# Side-chain swaps in a nanobody against ribosomal protein uL29

The target is the bacterial large ribosomal subunit protein uL29.

Target sequence: MYANEIREMTVEEIEQKLEEAHQELFNLRFQTSIGQLKDYSRVKVVRQDVARLKTVAREKGQKL

Starting nanobody, numbered sequentially rather than by an antibody scheme: QVQLQESGGGLVQPGGSLRLSCAASGFTGSVIYGYWVRQAPEKGLEWVSTIDVTTGTGYYKDSVKGRFTVSRDNAKNTLYLQMNSLKPEDAAQYYCATDVMERGRDVEYRGQGTQVTVSS

Structure prediction before any mutation:
């Protein structure tokens, strides 16, 4: 996701996206650990999205 | 060596409360996120909550929002999961896990788990 897209969201929408991102991080990391290594590229993308969502939330008024 | 130890499980009645603890030791990097996950018999592993260790902000699976609260105690290097209004479907083995930055990579660790049983 790009930062300008996130800036058009409400804080509530950003919170929902953060919860979805943490669900996806769980799926990527815990589910794949049972027999698959190496999807660090998607993990990094999702972690970058989390960082961007938190940054924009702070710009809009507060910490998530 | 990194070690995680879950505790605080037990038998409670429906509507009861438990507080789980996850004591962490042996880290060589910074912890970024703490996780609580659970596994019921004959079911897959299920995400329950995540805490951003640096801010204390918690994120929750929809079915536990409003009932569970994740927190941390930096002085004790411990994560907590406060579980209120427990239901039979919450019965499971509960695990904590973390990710950390080690040698430029994220690494995940989990403990042996603690059992939560909900019955009258």
């Amino acid at each position: 996701m790009y930062a300008n897209e996130i800036r058009e969201m409400t804080v509530e929408e950003i919170e929902q996206k953060l919860e979805e991102a943490h669900q996806e991080l769980f799926n990527l990391r815990f589910q794949t650990s049972i027999g698959q290594l190496k999807d660090y590229s998607r993990v990094k993308v999702v972690r970058q999205d989390v960082a961007r969502l938190k940054t924009v939330a702070r710009e809009k008024g507060q910490k998530l | 060596q990194v070690q995680l130890q879950e505790s605080g499980g037990g038998l409670v009645q429906p509507g009861g409360s438990l507080r789980l603890s996850c004591a962490a030791s042996g880290f060589t990097g910074s912890v970024i996120y703490g996780y609580w996950v659970r596994q019921a018999p004959e079911k897959g592993l299920e995400w329950v909550s995540t805490i951003d260790v640096t801010t204390g902000t918690g994120y929750y699976k929809d079915s536990v929002k409003g009932r569970f609260t994740v927190s941390r105690d930096n002085a004790k290097n411990t994560l907590y999961l406060q579980m209120n209004s427990l239901k039979p479907e919450d019965a499971a083995q509960y695990y904590c896990a973390t990710d950390v930055m080690e040698r430029g990579r994220d690494v995940e660790y989990r403990g042996q788990g603690t059992q939560v049983t909900v019955s009258s």

All structures and binding effects described here are computed predictions, not laboratory measurements.

## Step 1: Asp52 to Asn

Per the model, swapping the binder's Asp52 to Asn probably lowers affinity for the target. This CDR2 swap keeps the side chain's size but removes its negative charge, which suggests that the charge matters. Neither design is placed reliably on the target, so contacts cannot confirm this. The starting design remains the incumbent, the best so far.

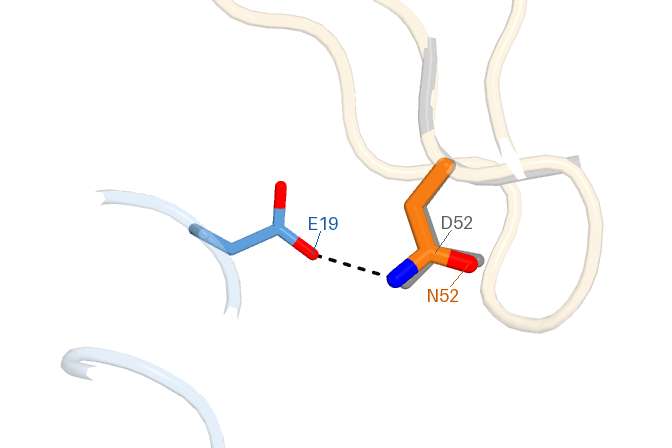
Asp52 to Asn near target Glu19, with the old binder laid onto the new pose, the old side chain gray, the new one orange and target residues blue. Dashes in these pictures mark polar contacts in a single prediction; the discussion ignores those that don't recur across predictions.

## Step 2: Asp52 to Lys

If the binder takes on Lys in place of Asp52, its engagement with the target is expected to be impaired. The binding geometry is still uncertain, but neutralizing and reversing the charge both fare poorly, consistent with a preference for an acid. Asp52 stays.

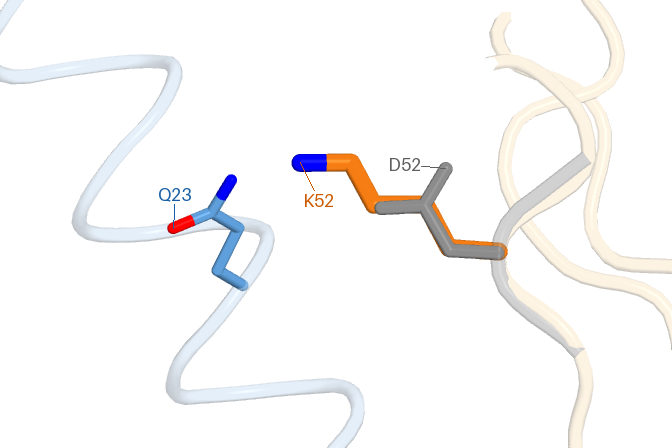
Asp52 to Lys near target Gln23, with the old binder laid onto the new pose.

## Step 3: Asp99 to Glu and Glu108 to Met

Together, Asp99 to Glu and Glu108 to Met are predicted to roughly match the incumbent. One CDR3 acid grows longer while another becomes nonpolar. No dependable pose emerges, and a tie could mean either two harmless swaps or two that cancel. The pair is set aside.

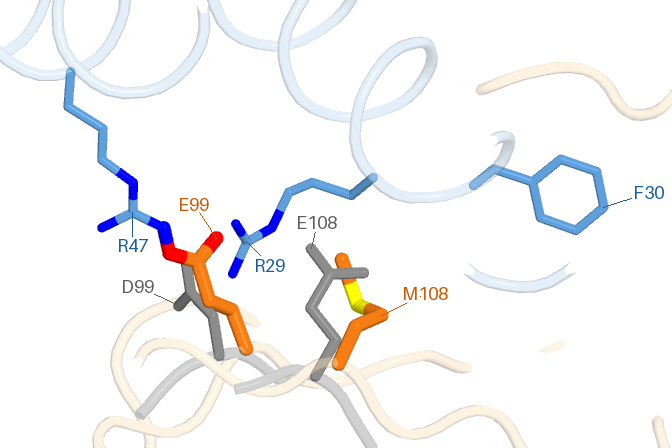
Asp99 to Glu and Glu108 to Met, with target Arg29, Phe30 and Arg47.

## Step 4: Tyr33 to Ala

For Tyr33 to Ala, the computed verdict is detrimental. Cutting this CDR1 side chain down to a methyl group may remove useful packing surface, although neither complex is certain enough to show it. Tyr33 stays.

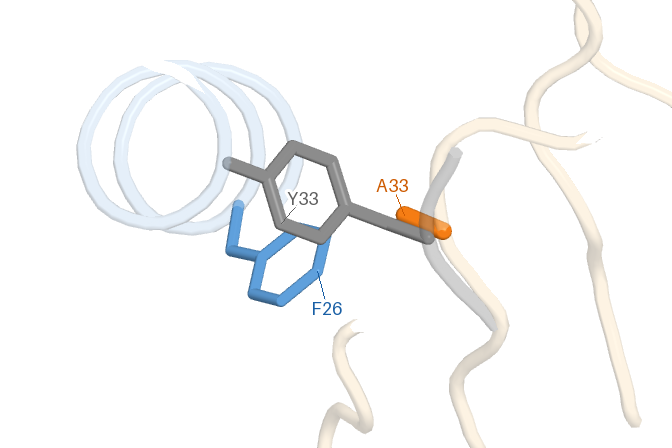
Tyr33 to Ala near target Phe26, with the old binder laid onto the new pose.

## Step 5: Tyr33 to Leu

The model suggests that Tyr33 to Leu lowers affinity. Again there are no trustworthy contacts to compare. Leucine offers more nonpolar bulk than alanine, so hydrophobicity alone seems unable to replace tyrosine. The incumbent holds.

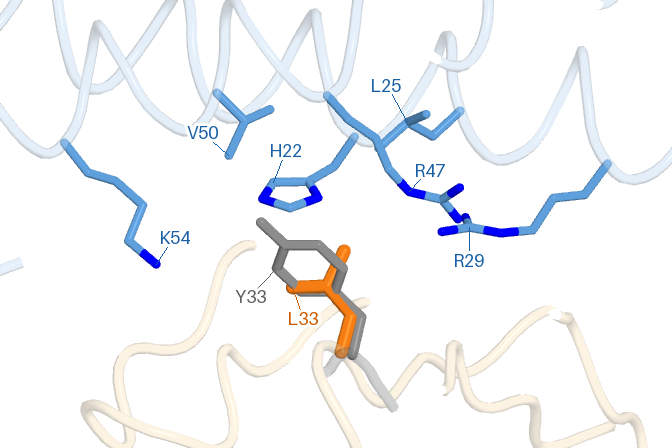
Tyr33 to Leu, with target residues including His22, Leu25 and Val50.

## Step 6: Asp106 to Tyr

With Asp106 swapped to Tyr, predicted engagement is roughly preserved. The new CDR3 ring rests against target Arg47, a common pairing for aromatic side chains. That plausible contact brings no clear advantage, and Asp106 stays.

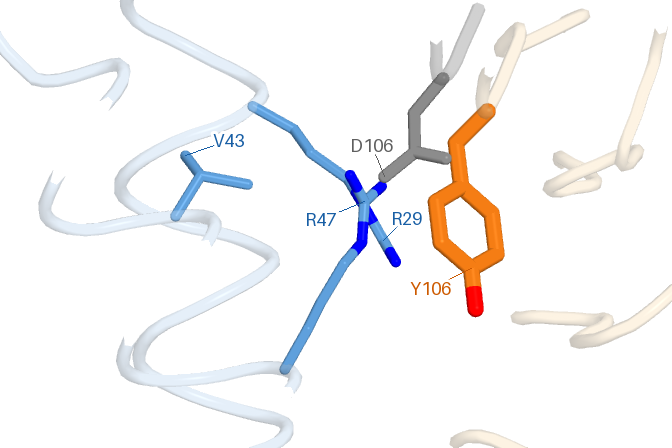
Asp106 to Tyr, with target Arg29, Val43 and Arg47.

## Step 7: Glu108 to Met

On its own, Glu108 to Met is predicted to outperform the incumbent by a wide margin. Where the starting design has no settled placement, Met108 in CDR3 now lies against Phe26, Arg29 and Phe30 on a target helix. A flexible, uncharged chain probably suits the two phenylalanines better than a carboxylate, which is costly to strip of water.

This variant becomes the incumbent. It differs from that of step 3 only in retaining Asp99, implying that Glu99 cancels the benefit.

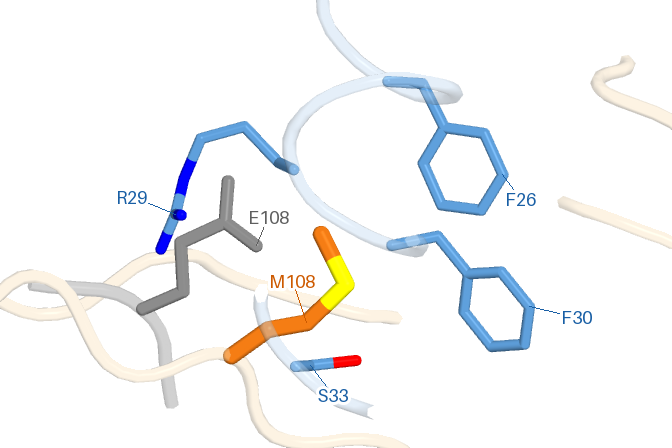
Glu108 to Met, with target Phe26, Arg29, Phe30 and Ser33.

## Step 8: Thr54 to Ser and Thr57 to His

The model judges Thr54 to Ser with Thr57 to His beneficial. In CDR2, Thr57 only grazes target Leu64, whereas His57 packs against it and hydrogen-bonds to target Glu15. Ser54 brushes target Lys54 and Lys63, where Thr54 has no consistent partner.

Elsewhere, binder Thr55 gains contact with Leu64, while Trp47 loses target His22 and Met108 loses target Phe30. Histidine's polar ring may explain the gain, but neither swap is tested alone. Both are carried forward.

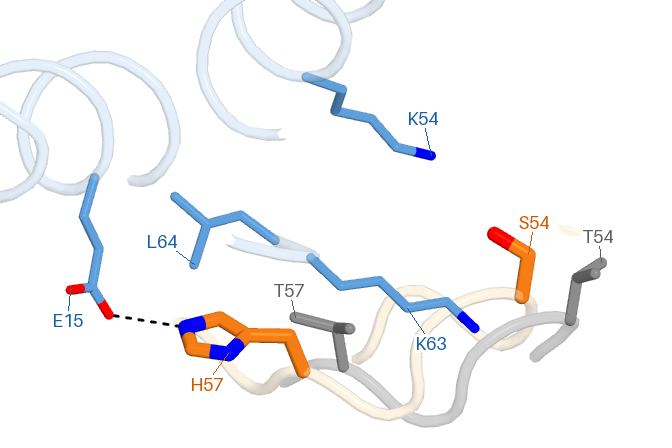
Thr54 to Ser and Thr57 to His, with target Glu15, Lys54, Lys63 and Leu64.

## Step 9: Met108 to Gln

Per the model, Met108 to Gln probably leaves affinity about the same. Gln108 keeps target Arg29 and trades Phe26 for Phe30. Binder Tyr35 and Ala97 also reach Phe30, and Asp106 forms a salt bridge with Arg29, while Tyr33 loses target Leu25.

Glutamine is polar and shaped like glutamate, so the gain in step 7 may owe more to removing a charge than to methionine itself. Met108 stays.

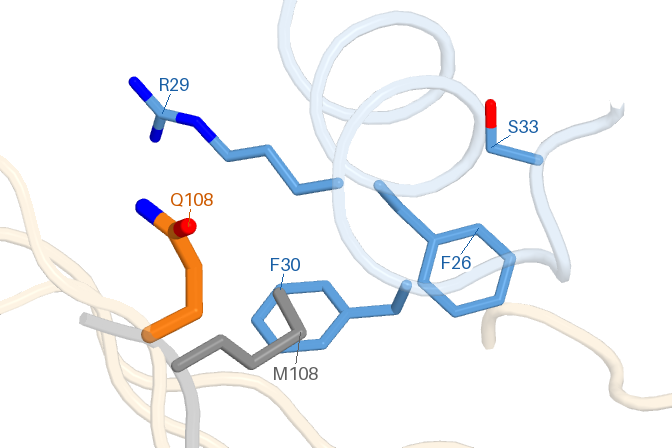
Met108 to Gln, with target Phe26, Arg29, Phe30 and Ser33.

## Step 10: Gly34 to Ser

If the binder takes on Gly34 to Ser, its engagement is expected to be enhanced. Neither residue makes lasting contact with the target from this CDR1 position, yet Met108 adds contacts with target Phe30 and Ser33. The effect looks indirect: serine is less flexible than glycine and may steady the backbone between binder Tyr33 and Tyr35. Ser34 joins the incumbent.

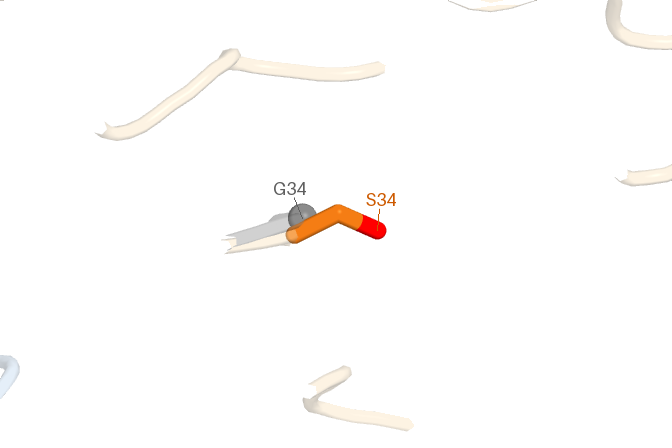
Gly34 to Ser, with no target residue close enough to be drawn.

## Step 11: Tyr35 to Leu and Asp52 to Arg

Tyr35 to Leu combined with Asp52 to Arg falls far below the incumbent in the predictions. In the incumbent, Tyr35 of CDR1 sits against target Phe26, and Asp52 forms a salt bridge with target Lys54. The variant can no longer be placed with confidence.

Losing an aromatic contact and putting a positive charge near lysine could both hurt, and the latter fits step 2. Their shares cannot be separated, and both are dropped.

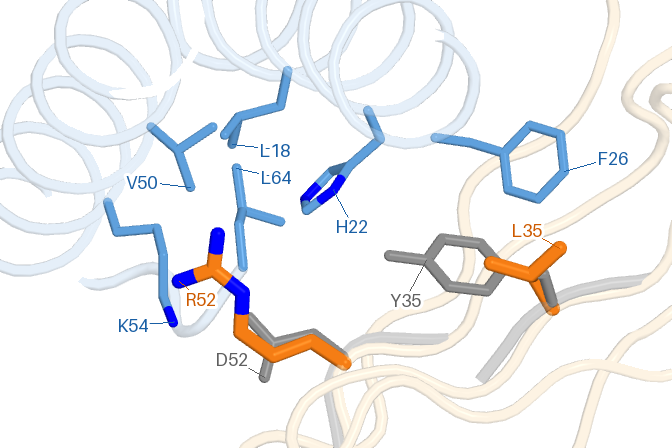
Tyr35 to Leu and Asp52 to Arg laid onto the earlier design's pose, with target residues including His22, Phe26 and Lys54.

## Step 12: Thr55 to Trp

The computed verdict on Thr55 to Trp is detrimental. Trp55 retains this CDR2 position's contacts with target Lys63 and Leu64, adds Arg58 and hydrogen-bonds to the Leu64 backbone. Meanwhile, Met108 loses target Ser33. These changes do not readily explain the decline, a reminder that extra contacts need not improve a design. Thr55 stays.

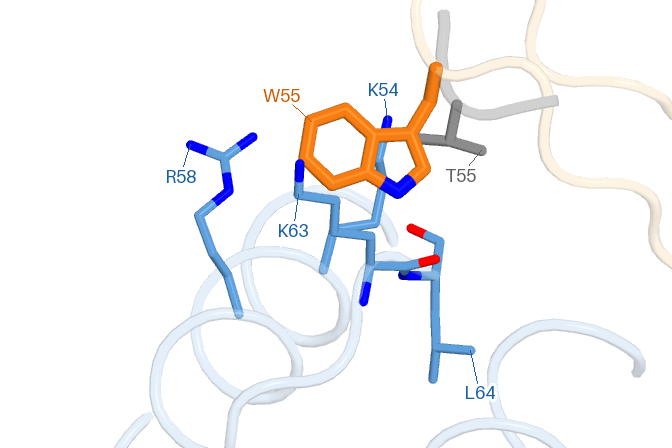
Thr55 to Trp, with target Lys54, Arg58, Lys63 and Leu64.

## Step 13: Tyr33 to Thr

According to the model, Tyr33 to Thr probably lowers affinity. Tyr33 lies against target His22 and Leu25, which the shorter threonine apparently cannot reach. A new hydrogen bond from binder Tyr59 to the backbone of target Leu64 does not compensate. As with alanine and leucine, the missing ring is the likely cause, and Tyr33 is retained.

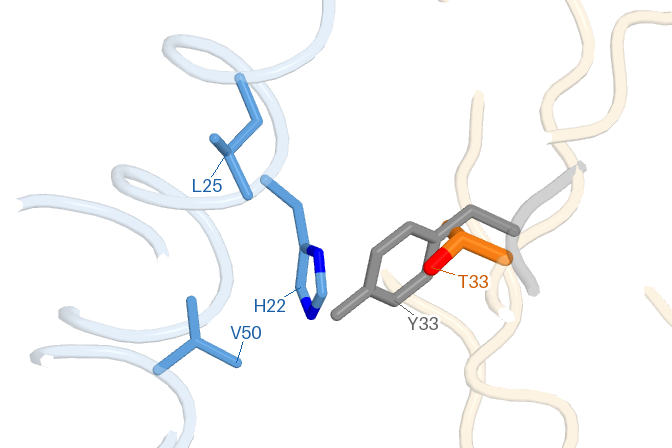
Tyr33 to Thr, with target His22, Leu25 and Val50.

## Step 14: His57 to Tyr

If His57 is swapped to Tyr, modelled engagement is largely preserved. Tyr57 still leans on target Leu64 and replaces the hydrogen bond to Glu15 with packing, while Met108 loses target Ser33. A ring spanning Glu15 and Leu64 may matter more than that particular bond. His57 stays.

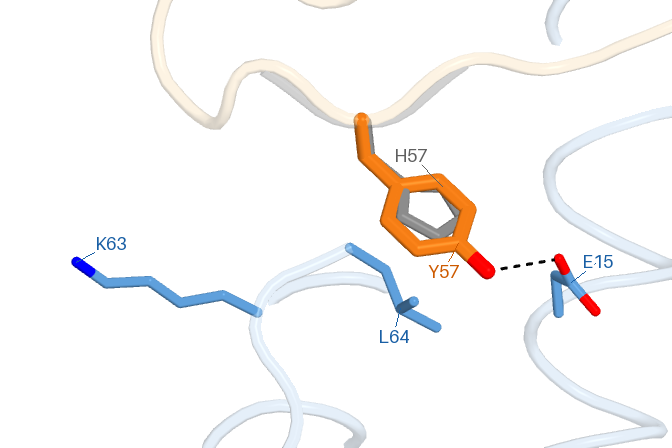
His57 to Tyr, with target Glu15, Lys63 and Leu64.

## Step 15: Thr50 to His and His57 to Trp

The pair Thr50 to His and His57 to Trp is predicted to underperform the incumbent severely. Beforehand, Thr50 touches target His22, and His57 links target Glu15 and Leu64. With both CDR2 residues enlarged, the model finds no reliable pose. Crowding is plausible, but either swap could be responsible. Neither is kept.

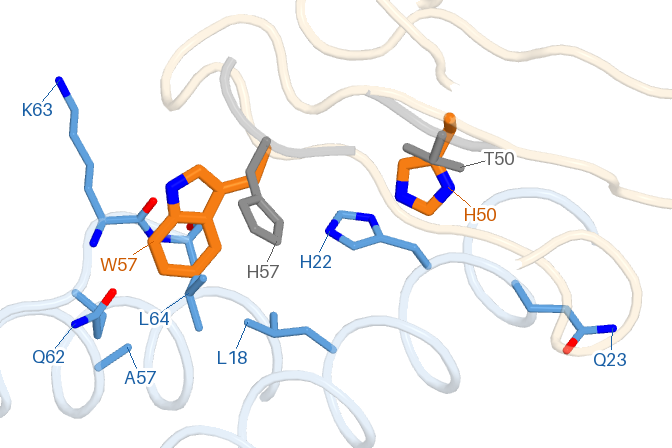
Thr50 to His and His57 to Trp laid onto the earlier design's pose, with target residues including Leu18, His22 and Leu64.

## Step 16: Tyr33 to Val and Tyr59 to Phe

The model rates Tyr33 to Val with Tyr59 to Phe as detrimental. In CDR2, Phe59 keeps tyrosine's contacts with target Leu18, Glu19 and His22. Val33, however, loses target Leu25 and only skims His22, and Met108 loses target Ser33. Earlier swaps make position 33 the likelier cause, though a cost at 59 is not excluded. Both tyrosines stay.

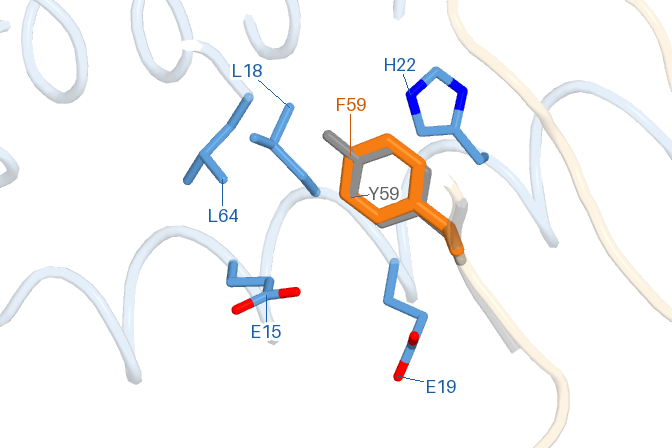
Tyr59 to Phe, with target Glu15, Leu18, Glu19, His22 and Leu64.

## Step 17: His57 to Arg and Ala97 to Pro

Per the model, His57 to Arg with Ala97 to Pro probably lowers affinity. The contacts look attractive: Arg57 keeps target Leu64 and turns the Glu15 hydrogen bond into a salt bridge, while Pro97 in CDR3 packs against target Phe26, which alanine scarcely reaches. The cost may lie in immobilizing arginine or in proline's constraint on the backbone. The incumbent holds.

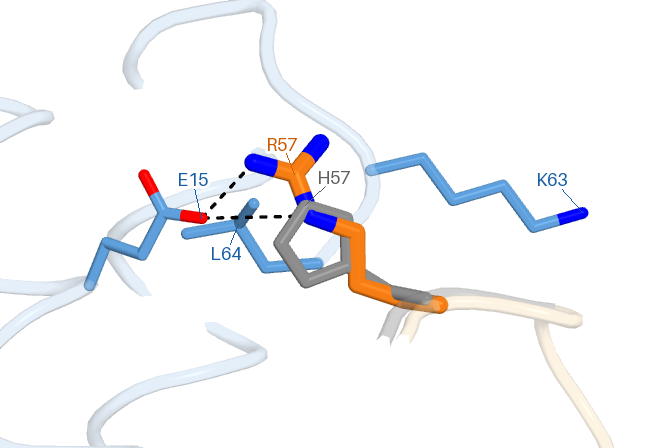
His57 to Arg, with target Glu15, Lys63 and Leu64.

## Step 18: His57 to Arg

If the binder takes on His57 to Arg alone, its engagement is predicted to be impaired. Arg57 still meets target Leu64 but this time forms no bond with Glu15. Arginine could therefore account for the decline in step 17, leaving proline's effect unresolved. A long, flexible cation seems to suit this spot less well than histidine or tyrosine, and His57 stays.

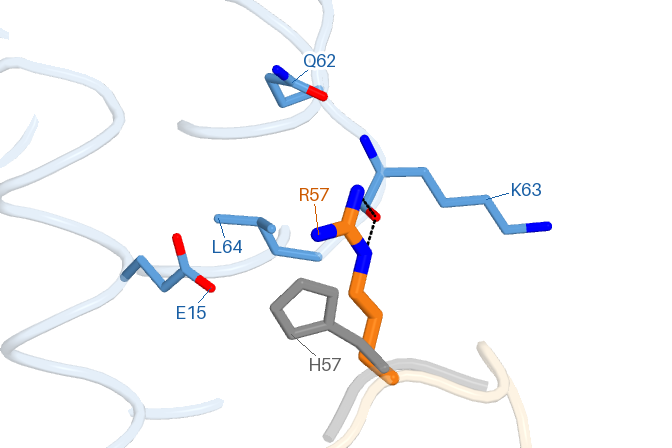
His57 to Arg, with target Glu15, Gln62, Lys63 and Leu64.

## What this target wants from a binder

The best design overall is the incumbent from step 10, carrying Gly34 to Ser, Thr54 to Ser, Thr57 to His and Glu108 to Met. It is predicted to be far better than the start, and its interface is modelled with confidence.

Final sequence: QVQLQESGGGLVQPGGSLRLSCAASGFTGSVIYSYWVRQAPEKGLEWVSTIDVSTGHGYYKDSVKGRFTVSRDNAKNTLYLQMNSLKPEDAAQYYCATDVMERGRDVMYRGQGTQVTVSS

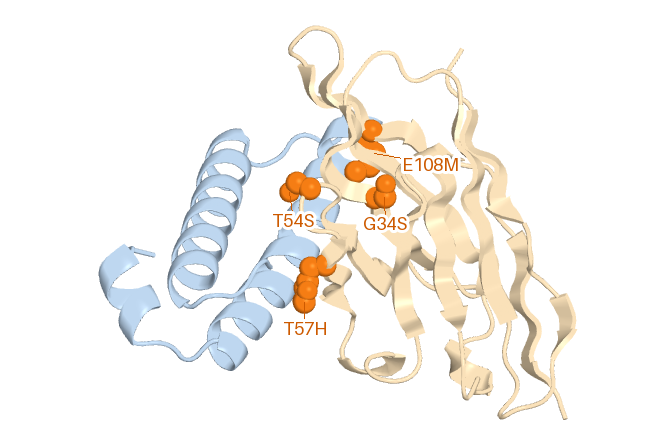
The whole final complex, with the target pale blue, the binder pale orange and side chains that differ from the start as orange spheres.

The predictions favor aromatic and other uncharged side chains along the target helix from Leu18 to Ser33. Binder Tyr33, Tyr35, Thr50, Tyr59 and Met108 cover this face, helped by the untested framework residues Val37, Leu45 and Trp47. Position 33 prefers tyrosine to every smaller residue tried, and position 108 does well with uncharged Met or Gln.

Around that patch, the model pairs opposite charges: binder Asp52 with target Lys54, Asp99 with target Arg29, Asp106 with target Arg47, and Lys65 with target Glu19. It also favors His or Tyr at binder position 57, Thr over Trp at 55, and Ser over Gly at 34. Binder Ser54 hydrogen-bonds to target Lys54, though its separate contribution is unknown.

The predictions argue against neutralizing or reversing the binder's Asp52, lengthening Asp99, shrinking Tyr33, or placing Glu at 108 or Arg at 57. The steepest predicted losses come from pairing Leu35 with Arg52, and His50 with Trp57.